Designing an antibody Fv against a thioredoxin family protein

The target is a thioredoxin family protein from Cognatishimia: MNRRDFMLLTAAVSTVPALGYASVDYTKGLIEKHLAAGDTVYVDFKTDWCSTCRAMARRLDVLREENPAYDKHIVFIDVDFDRWGGSSLTKKWNVPSRSTHIVLKGDQELGRVYAKSSARAIGGLLDIALEAATATS

The starting Fv, numbered sequentially along each chain, is: VH: QVQLVQSGAEVKKPGASVKVSCKASGYTFTEHDIHWVRQAPGQGLEWIGKIDPLDDGTHFNQKFEDRATLTVDRSTSTVYMELSSLRSEDTAVYYCAKSNGGAMDYWGQGTTVTVSS VL: DIQMTQSPSSLSASVGDRVTITCRTSGNIDYALAWYQQKPGKAPKLLIYNANKLADAVPSRFSGSGSGTDYTLTISSLQPEDFATYYCQHYNGWLFTFGGGTKVEIK

This is the structural model for those sequences.
């Protein structure tokens, strides 16, 4: 009896982990690994203190919730710009500022949005990524 | 505790080069950029450039891009700034600084470089 | 490139005065701005980062405000140890440009 009650409490605790969008924090080489694997990568260059960054991320989350195809076909990577803004990553892809979303596939950038959080801007970039990810390749 | 210790004062002739070291301790060296900033006598602060110690990524003020070189020795947690083709206008105190997100939260003690003919 | 205009270049004030120093940028820097204090013969000291966040061990009489292209450092009640030169610096884009500085002299 008490062991089952304890196990029910532990089962309730097990629902705490891992709720959220399928987005991975950047570490050195992570983007390159996904691109080499043939993935279409949506990259969000952001910081927690940036109000524009938060508005863009909120819009992105809403659009991903509305269309599950995005998460099925696109790899989402978050780049902490406080850590990586001066790195070879940002130099390679020419990302001078936070509040930047880019879509990458292979060795090419397919599009970007800087400092705009409208559904048209973010949704347009997502649709570019989805088209690339689902093209007959 | 975070500490940045710079090499000692230098006296150089015009046309020479100078290499200033900045040894970091008290934090994970590869997680934060090192900036270089100089201050001529009686003048304000002038940003020279920065380096990411993890991957050697650099960015420079255009004024210095042709003459300044930043390098890192990860085994000793040390950044080096080399400035070539020195002239009298390069007489200044040179600082290294650790950043977090672009704000320079810890500074070295400064290295006086004197360029005299 | 984003240009910085810091004003005034110098000011005189009495102990207890409220002091304000401004930085204006040529383009939006979205809070990517720091304020530094420098005393003669010393390295600069970070006071404010991300426009309005107080750095560790900095007295609460210092505050930062502003957004977009206009930013302000305020010292709410000037103390004798606040005699120094103050610099703003932005970190939006490839450059990390400092303002021209403001020398605060105590009357």
């Amino acid at each position: 009896m008490n062991r089952r009650d304890f196990m029910l409490l532990t089962a309730a605790v097990s629902t705490v982990p891992a709720l959220g969008y399928a987005s991975v924090d950047y570490t050195k080489g992570l983007i390159e690994k996904h691109l080499a694997a043939g993935d279409t990568v949506y990259v969000d260059f952001k910081t927690d203190w940036c109000s524009t960054c938060r508005a863009m991320a909120r819009r992105l989350d809403v659009l991903r919730e509305e269309n599950p195809a995005y998460d099925k076909h696109i790899v989402f990577i978050d780049v902490d710009f406080d850590r990586w803004g001066g790195s070879s990553l940002t130099k390679k892809w020419n990302v001078p500022s936070r509040s930047t979303h880019i879509v990458l596939k292979g060795d090419q950038e397919l599009g970007r949005v800087y400092a705009k959080s409208s559904a048209r801007a973010i949704g347009g970039l997502l649709d570019i990524a989805l088209e690339a990810a689902t093209a007959t390749s | 505790q975070v500490q940045l210790v710079q090499s000692g004062a230098e006296v150089k002739k015009p046309g020479a080069s100078v290499k200033v070291s900045c040894k970091a301790s008290g934090y994970t060296f590869t997680e934060h950029d090192i900036h270089w900033v100089r201050q001529a006598p009686g003048q304000g602060l002038e940003w020279i450039g920065k380096i990411d110690p993890l991957d050697d990524g650099t960015h420079f003020n255009q004024k210095f891009e042709d003459r300044a070189t930043l390098t890192v020795d990860r085994s000793t947690s040390t950044v080096y700034m080399e400035l070539s083709s020195l002239r009298s206008e390069d007489t200044a105190v040179y600082y290294c600084a650790k950043s977090n997100g672009g704000a320079m939260d810890y500074w070295g003690q400064g290295t006086t470089v004197t360029v005299s003919s | 490139d984003i240009q910085m205009t810091q004003s005034p270049s110098s000011l005189s004030a009495s102990v207890g005065d409220r002091v304000t120093i401004t930085c204006r940028t040529s383009g939006n820097i979205d809070y990517a701005l720091a304020w530094y204090q420098q005393k003669p013969g010393k390295a600069p000291k970070l006071l404010i980062y991300n426009a309005n966040k107080l750095a560790d061990a900095v007295p609460s009489r210092f505050s930062g405000s502003g957004s977009g292209t206009d930013y302000t450092l305020t010292i709410s009640s000037l103390q004798p140890e606040d005699f120094a030169t103050y610099y703003c610096q932005h970190y939006n884009g490839w450059l990390f440009t400092f303002g021209g500085g403001t020398k605060v002299e105590i009357k």

All structures and binding effects described here are computed predictions, not measurements.

Is a mutant with heavy-chain D to F at position 52 and light-chain G to T at position 93 bad news for binding?

Result: No, predicted binding rises greatly, and this mutant becomes the reference, the design to beat. In CDR-H2, F52 gives up a salt bridge to target R83 but packs against target W84 while still touching S87, plausibly a good use of an aromatic ring. Heavy-chain E31 now pairs with R83 instead. In CDR-L3, T93 loses glycine's backbone hydrogen bond to target P96. Neither replacement can be credited alone.

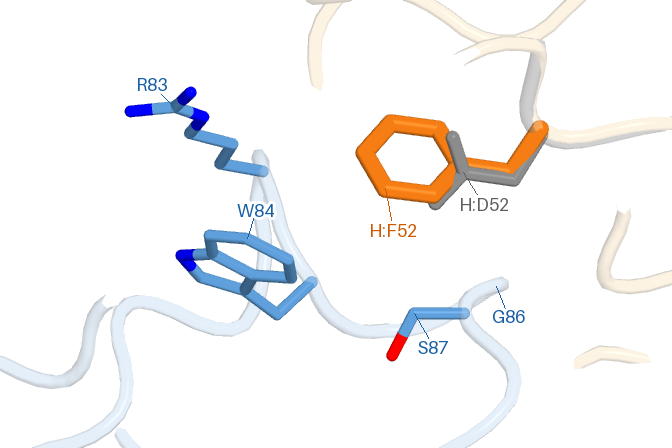
Heavy-chain D to F at position 52, with the old side chain gray, the new one orange, and target R83, W84 and S87 blue. Only one of the repeated predictions is pictured each time, with dashes for its possible hydrogen bonds; the text counts only contacts that most of the models share.

Is heavy-chain L to K at position 54, with light-chain N to Q at position 50, a neutral change?

Result: No, it is predicted to be detrimental. Heavy-chain K54 keeps leucine's contacts with target K28 and W84 but brings a positive charge near target R83, which may repel it. Light-chain Q50 rests against target W49 as asparagine does.

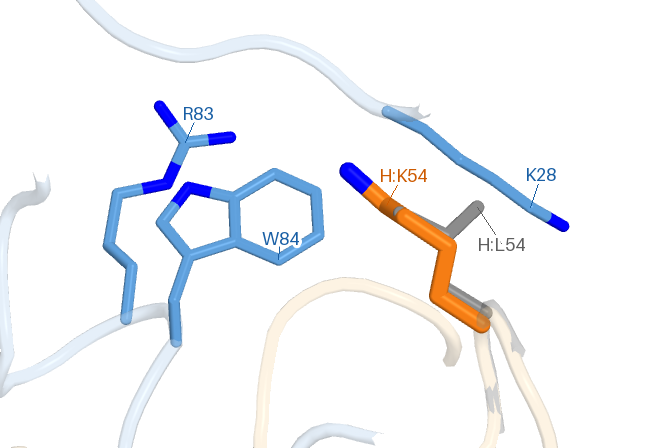
Heavy-chain L to K at position 54, with target K28, R83 and W84.

True or false: heavy-chain G to P at position 57, with light-chain A to D at position 32, would outperform the reference.

Result: False, it is expected to underperform badly. The pose shifts, moving heavy-chain position 57 from the target's G86 to S88 loop onto R83 and W84. Light-chain D32 gains a salt bridge to target R98, but heavy-chain E31 loses its own to R83 and F52 leaves W84. Rigid proline may distort CDR-H2.

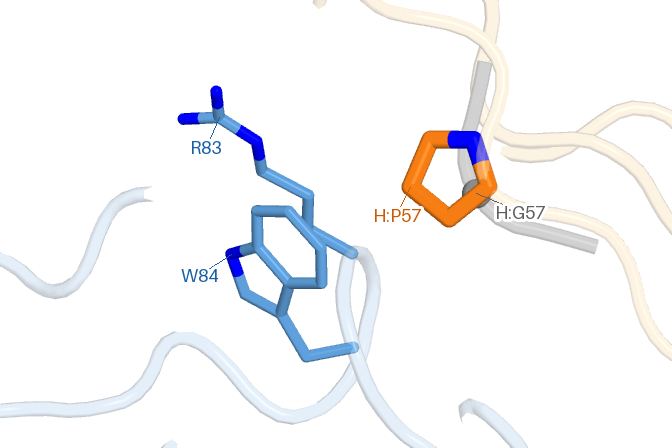
Heavy-chain G to P at position 57 with target R83 and W84, the old binder laid onto the new pose.

Would a mutant with light-chain I to D at position 29, A to E at position 32 and N to Q at position 92 lose grip?

Result: Yes, its predicted grip loosens sharply, and no reliable bound structure emerges. In the reference, all three positions lie by target R98, with the I29 backbone and N92 hydrogen-bonding to it. Adding acids near an arginine is apparently not enough, and these may disturb CDR-L1.

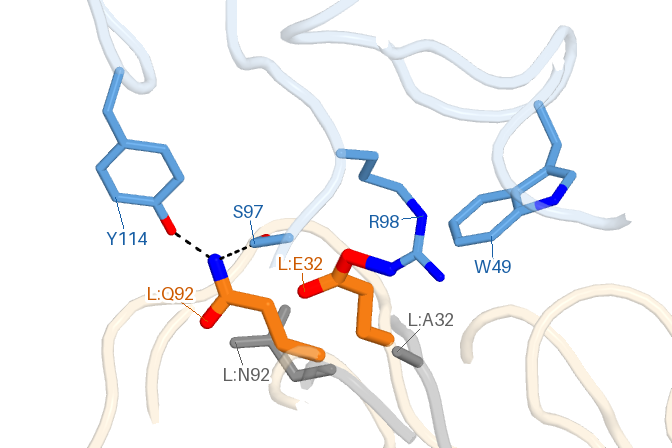
Light-chain N to Q at position 92 and A to E at position 32, with target W49, S97 and R98.

Does heavy-chain D to S at position 55, with light-chain D to N at position 30 and N to D at position 50, weaken binding?

Result: Yes, severely in the prediction, which settles on no dependable pose. In the reference, heavy-chain D55 hydrogen-bonds to the side chain and backbone of target S88, an arrangement serine may be too short to copy. Light-chain D30 bonds to target T52 and R98, and N50 touches W49, so several contacts are at risk together.

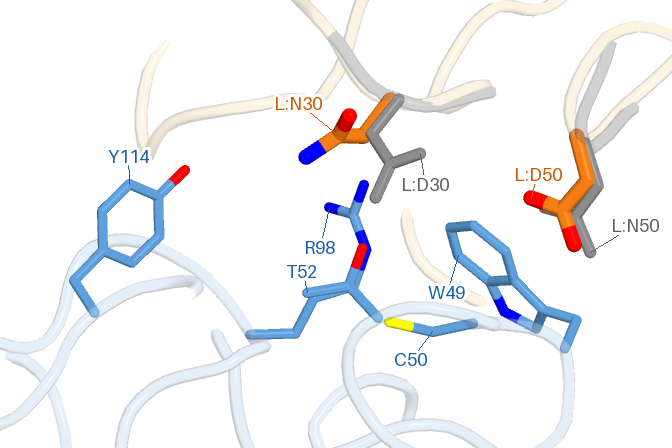
Light-chain D to N at position 30 and N to D at position 50, laid onto the earlier pose with target W49, T52 and R98.

Should heavy-chain F to L at position 52 and G to R at position 101, with light-chain T to I at position 93, count as a gain of binding?

Result: No, the computed loss is large, and the pose is uncertain. Leucine removes the ring lying against target W84. Heavy-chain G101, in CDR-H3, grazes target D82, where arginine may lack room despite its complementary charge. Light-chain T93 has only a glancing contact with target P96 to lose.

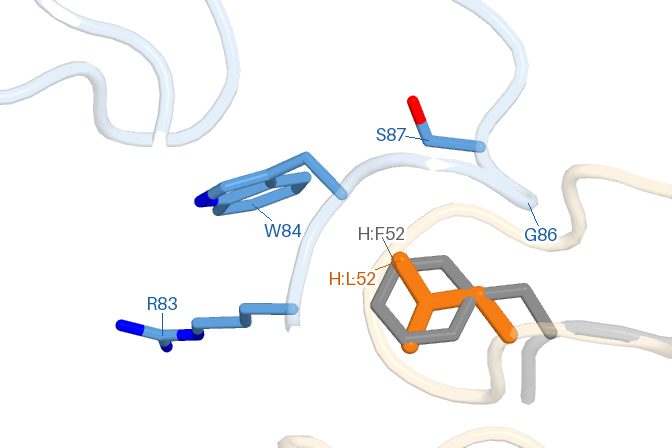
Heavy-chain F to L at position 52, with target R83, W84 and S87.

Is it bad news for binding to combine heavy-chain D to E at position 55 and T to M at position 58 with light-chain T to V at position 93?

Result: Yes, predicted binding suffers greatly. Heavy-chain E55 keeps the hydrogen bonds to target S88, but its packing moves from S88 toward K28. Heavy-chain M58 loses threonine's backbone hydrogen bond to target K91, and light-chain V93 still only brushes target P96. The changes in CDR-H2 are the likelier cause.

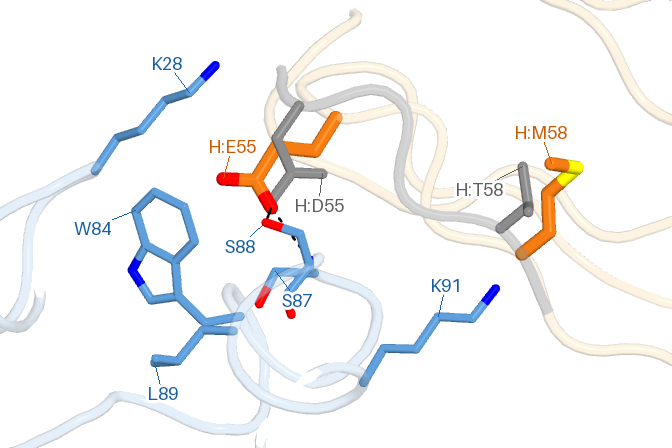
Heavy-chain D to E at position 55 and T to M at position 58, with target K28, S88 and K91.

Is heavy-chain L to Y at position 54, with light-chain T to Y at position 93, neutral for binding?

Result: No, it is modelled as highly detrimental. Light-chain Y93 gains packing against target P96 and S97 and a hydrogen bond to target Y114. However, heavy-chain Y54, though still against target K28 and W84, loses the backbone bond to K28, and the salt bridge from heavy-chain E31 to target R83 disappears. These losses may outweigh the gains.

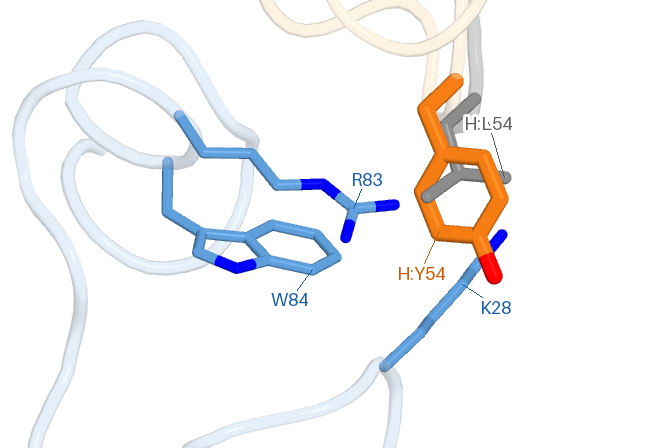
Heavy-chain L to Y at position 54, with target K28, R83 and W84.

True or false: heavy-chain G to L at position 101, with light-chain D to T at position 30, would beat the reference.

Result: False, it is predicted to fall far behind, without a trustworthy pose. Threonine cannot make light-chain D30's salt bridge to target R98, and leucine may crowd the spot where heavy-chain G101 approaches target D82. Either could contribute.

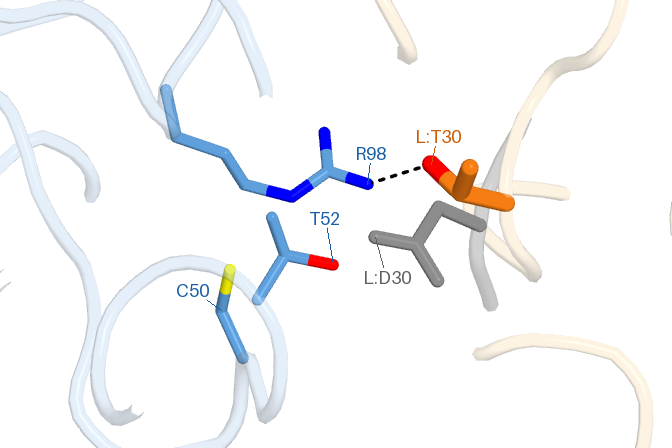
Light-chain D to T at position 30, with target C50, T52 and R98.

Would heavy-chain G to D at position 57, with light-chain A to V at position 32, loosen the antibody's grip?

Result: Yes, the expected grip is far looser, and the complex cannot be placed with confidence. Heavy-chain G57 skims target G86, S87 and S88, while light-chain A32 skims target W49 and R98. Light contact need not mean spare room for a charged or branched side chain.

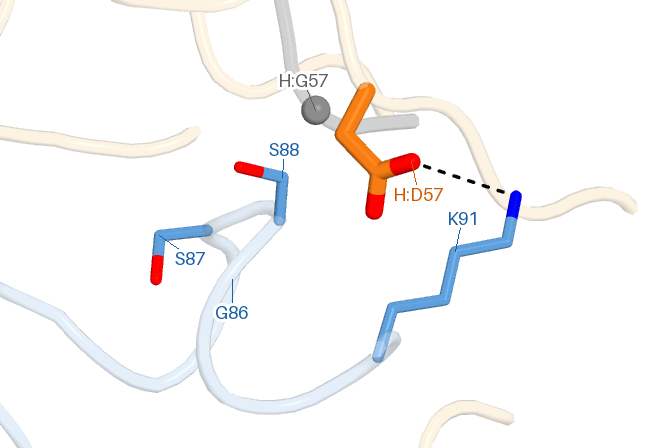
Heavy-chain G to D at position 57, with target G86, S87 and S88.

Does heavy-chain G to A at position 57, with light-chain D to R at position 30, weaken binding?

Result: No, it strengthens predicted binding, and this mutant becomes the reference. Heavy-chain A57 packs against target S87 and S88, suggesting that a methyl group fits where proline and aspartate may not. Light-chain R30 gives up the T52 hydrogen bond and R98 salt bridge but keeps the backbone bond to R98 and reaches target S99 and Y114. Those new hydrogen bonds, probably beyond the reach of asparagine or threonine, may offset having two arginines close together.

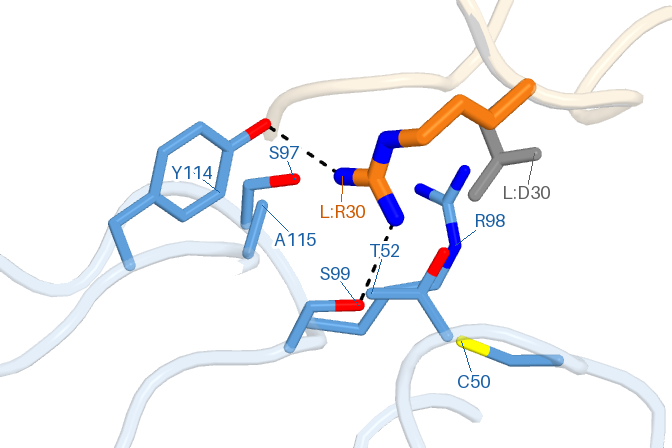
Light-chain D to R at position 30, with target T52, R98, S99 and Y114.

Is a mutant with light-chain N to D at position 92, T to M at position 93 and F to Y at position 96 a gain-of-binding mutant?

Result: Yes, it gains computed binding and becomes the reference. D92 turns a hydrogen bond with target R98 into a salt bridge, perhaps restoring the charge partner that R98 lost at light-chain position 30. Flexible M93 packs along target P96 and S97 and bonds backbone to backbone with P96. Light-chain Y96, like phenylalanine, makes no lasting target contact. Their separate contributions are unknown.

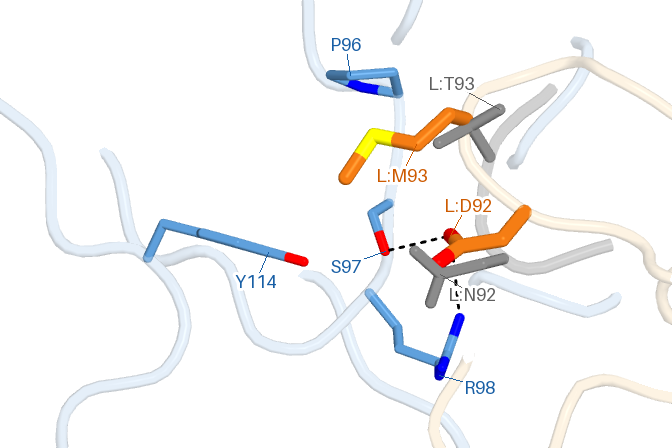
Light-chain N to D at position 92 and T to M at position 93, with target P96, S97 and R98.

Is heavy-chain D to N at position 55, together with G to L at position 101, bad news for binding?

Result: Yes, predicted binding drops steeply, leaving no credible pose. Uncharged asparagine may accept hydrogen bonds from target S88 less well than aspartate. Heavy-chain G101 now bonds backbone to backbone with target D82, a close approach that leucine could obstruct.

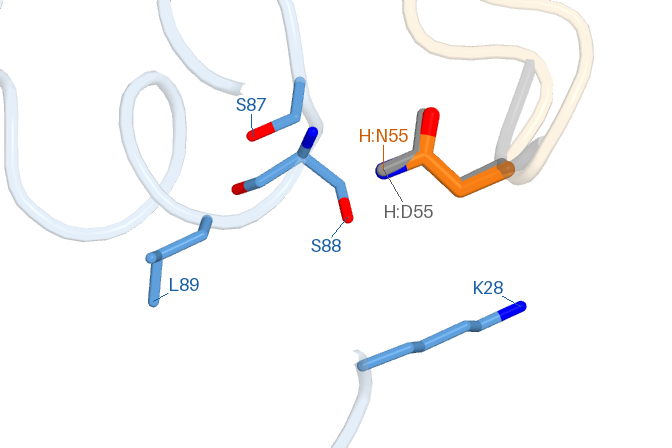
Heavy-chain D to N at position 55, laid onto the earlier pose with target K28, S87 and S88.

Are light-chain N to T at position 50 and D to E at position 92 together a neutral change?

Result: Yes, predicted binding is about the same, so the reference stays. Light-chain T50 still touches target W49, and E92 keeps both the hydrogen bond to target S97 and the salt bridge to R98. Light-chain M93 loses its backbone bond to target P96, with little apparent net cost.

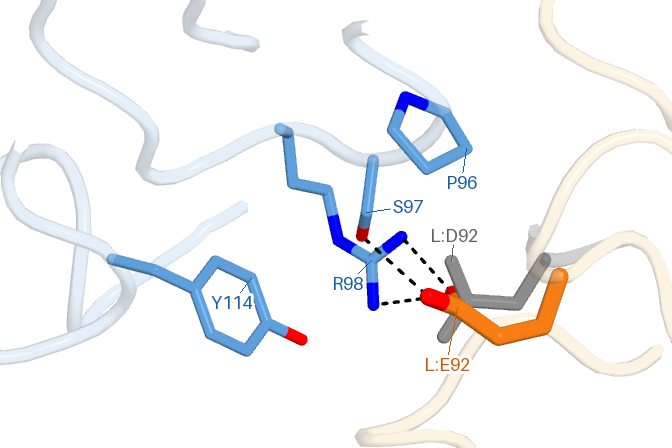
Light-chain D to E at position 92, with target P96, S97 and R98.

True or false: heavy-chain D to E at position 55, with light-chain I to N at position 29, would outperform the reference.

Result: False, it is expected to do much worse. Heavy-chain E55 keeps its bonds to target S88 and adds a salt bridge to K28, yet heavy-chain A57 loses S88 and K50 loses its bond to target G86. The longer acid may unsettle CDR-H2. Light-chain N29 also loses isoleucine's backbone bond to target R98.

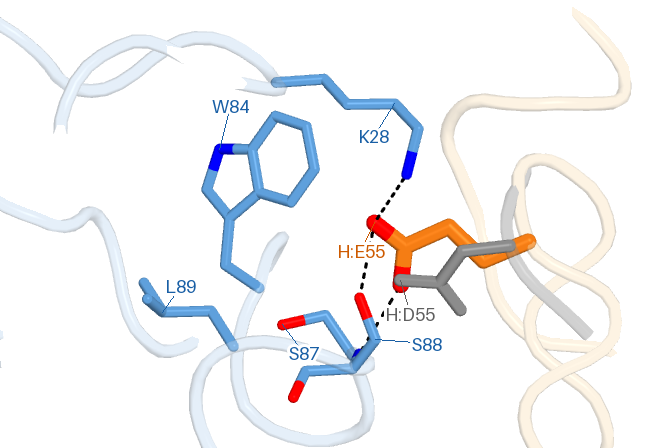
Heavy-chain D to E at position 55, with target K28, S87 and S88.

Would a mutant with heavy-chain E to Y at position 31 and T to P at position 58 lose grip?

Result: Yes, its modelled grip loosens greatly. Y31, in CDR-H1, still lies against target R83 but cannot form glutamate's salt bridge. P58 keeps the backbone bond to target K91, so the contacts point to the lost charge pair, though proline could also strain its loop.

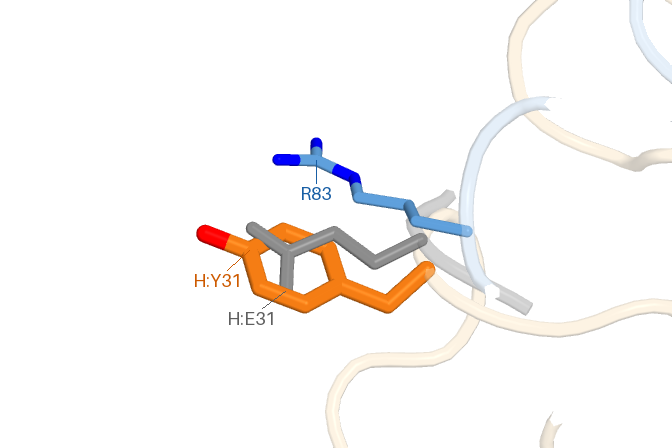
Heavy-chain E to Y at position 31, with target R83.

Does heavy-chain T to Y at position 58, with light-chain D to A at position 92, weaken binding?

Result: Yes, predicted binding is far weaker, with no well-defined pose. Alanine lacks the carboxylate with which light-chain D92 holds target S97 and R98. Bulky tyrosine may also disturb the heavy-chain backbone where it bonds to target K91.

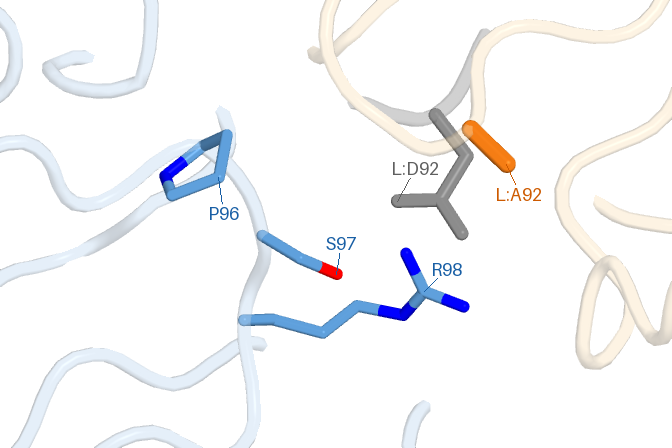
Light-chain D to A at position 92, laid onto the earlier pose with target P96, S97 and R98.

The best design overall carries heavy-chain F52 and A57 and light-chain R30, D92, M93 and Y96. It is predicted to bind far better than the starting Fv, with a confidently modelled interface: VH: QVQLVQSGAEVKKPGASVKVSCKASGYTFTEHDIHWVRQAPGQGLEWIGKIFPLDDATHFNQKFEDRATLTVDRSTSTVYMELSSLRSEDTAVYYCAKSNGGAMDYWGQGTTVTVSS VL: DIQMTQSPSSLSASVGDRVTITCRTSGNIRYALAWYQQKPGKAPKLLIYNANKLADAVPSRFSGSGSGTDYTLTISSLQPEDFATYYCQHYDMWLYTFGGGTKVEIK

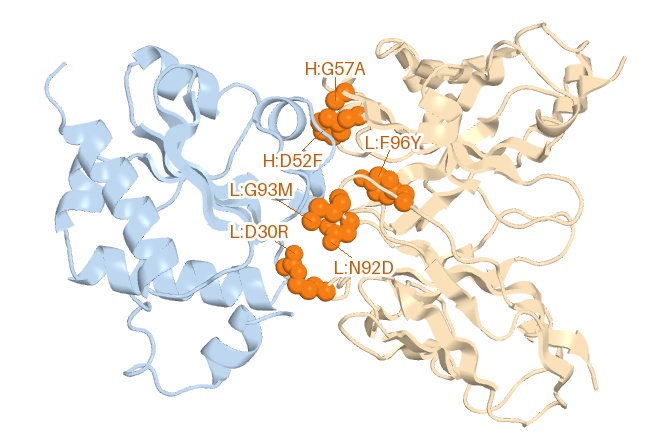
The final complex, with the target pale blue, the binder pale orange and side chains that differ from the start as orange spheres.

What does this target want from a binder? Along its D82 to K91 stretch, the predictions favor heavy-chain E31 as an acidic partner for R83, aromatic F52 and aliphatic L54 against W84, and short, acidic D55 at S88. They also favor small A57 beside S87, T58 at K91, and G101 against the backbone of D82.

Around target P96 to S99, they favor an acid at light-chain position 92 for R98, flexible M93 along P96, I29 for its backbone bond to R98, and long R30 reaching S99 and Y114. Light-chain W94 stays packed against target T90, K91 and N94 to P96, while light-chain Y31 and a small polar residue at position 50 cover target W49.

Because replacements always come in groups, the cautions are inferences. The predictions disfavor bulk at heavy-chain positions 58 and 101 or light-chain position 32, proline in CDR-H2, polar residues at light-chain position 29, and the replacements tried at heavy-chain positions 54 and 55. They also discourage gaining a new salt bridge at the expense of established contacts.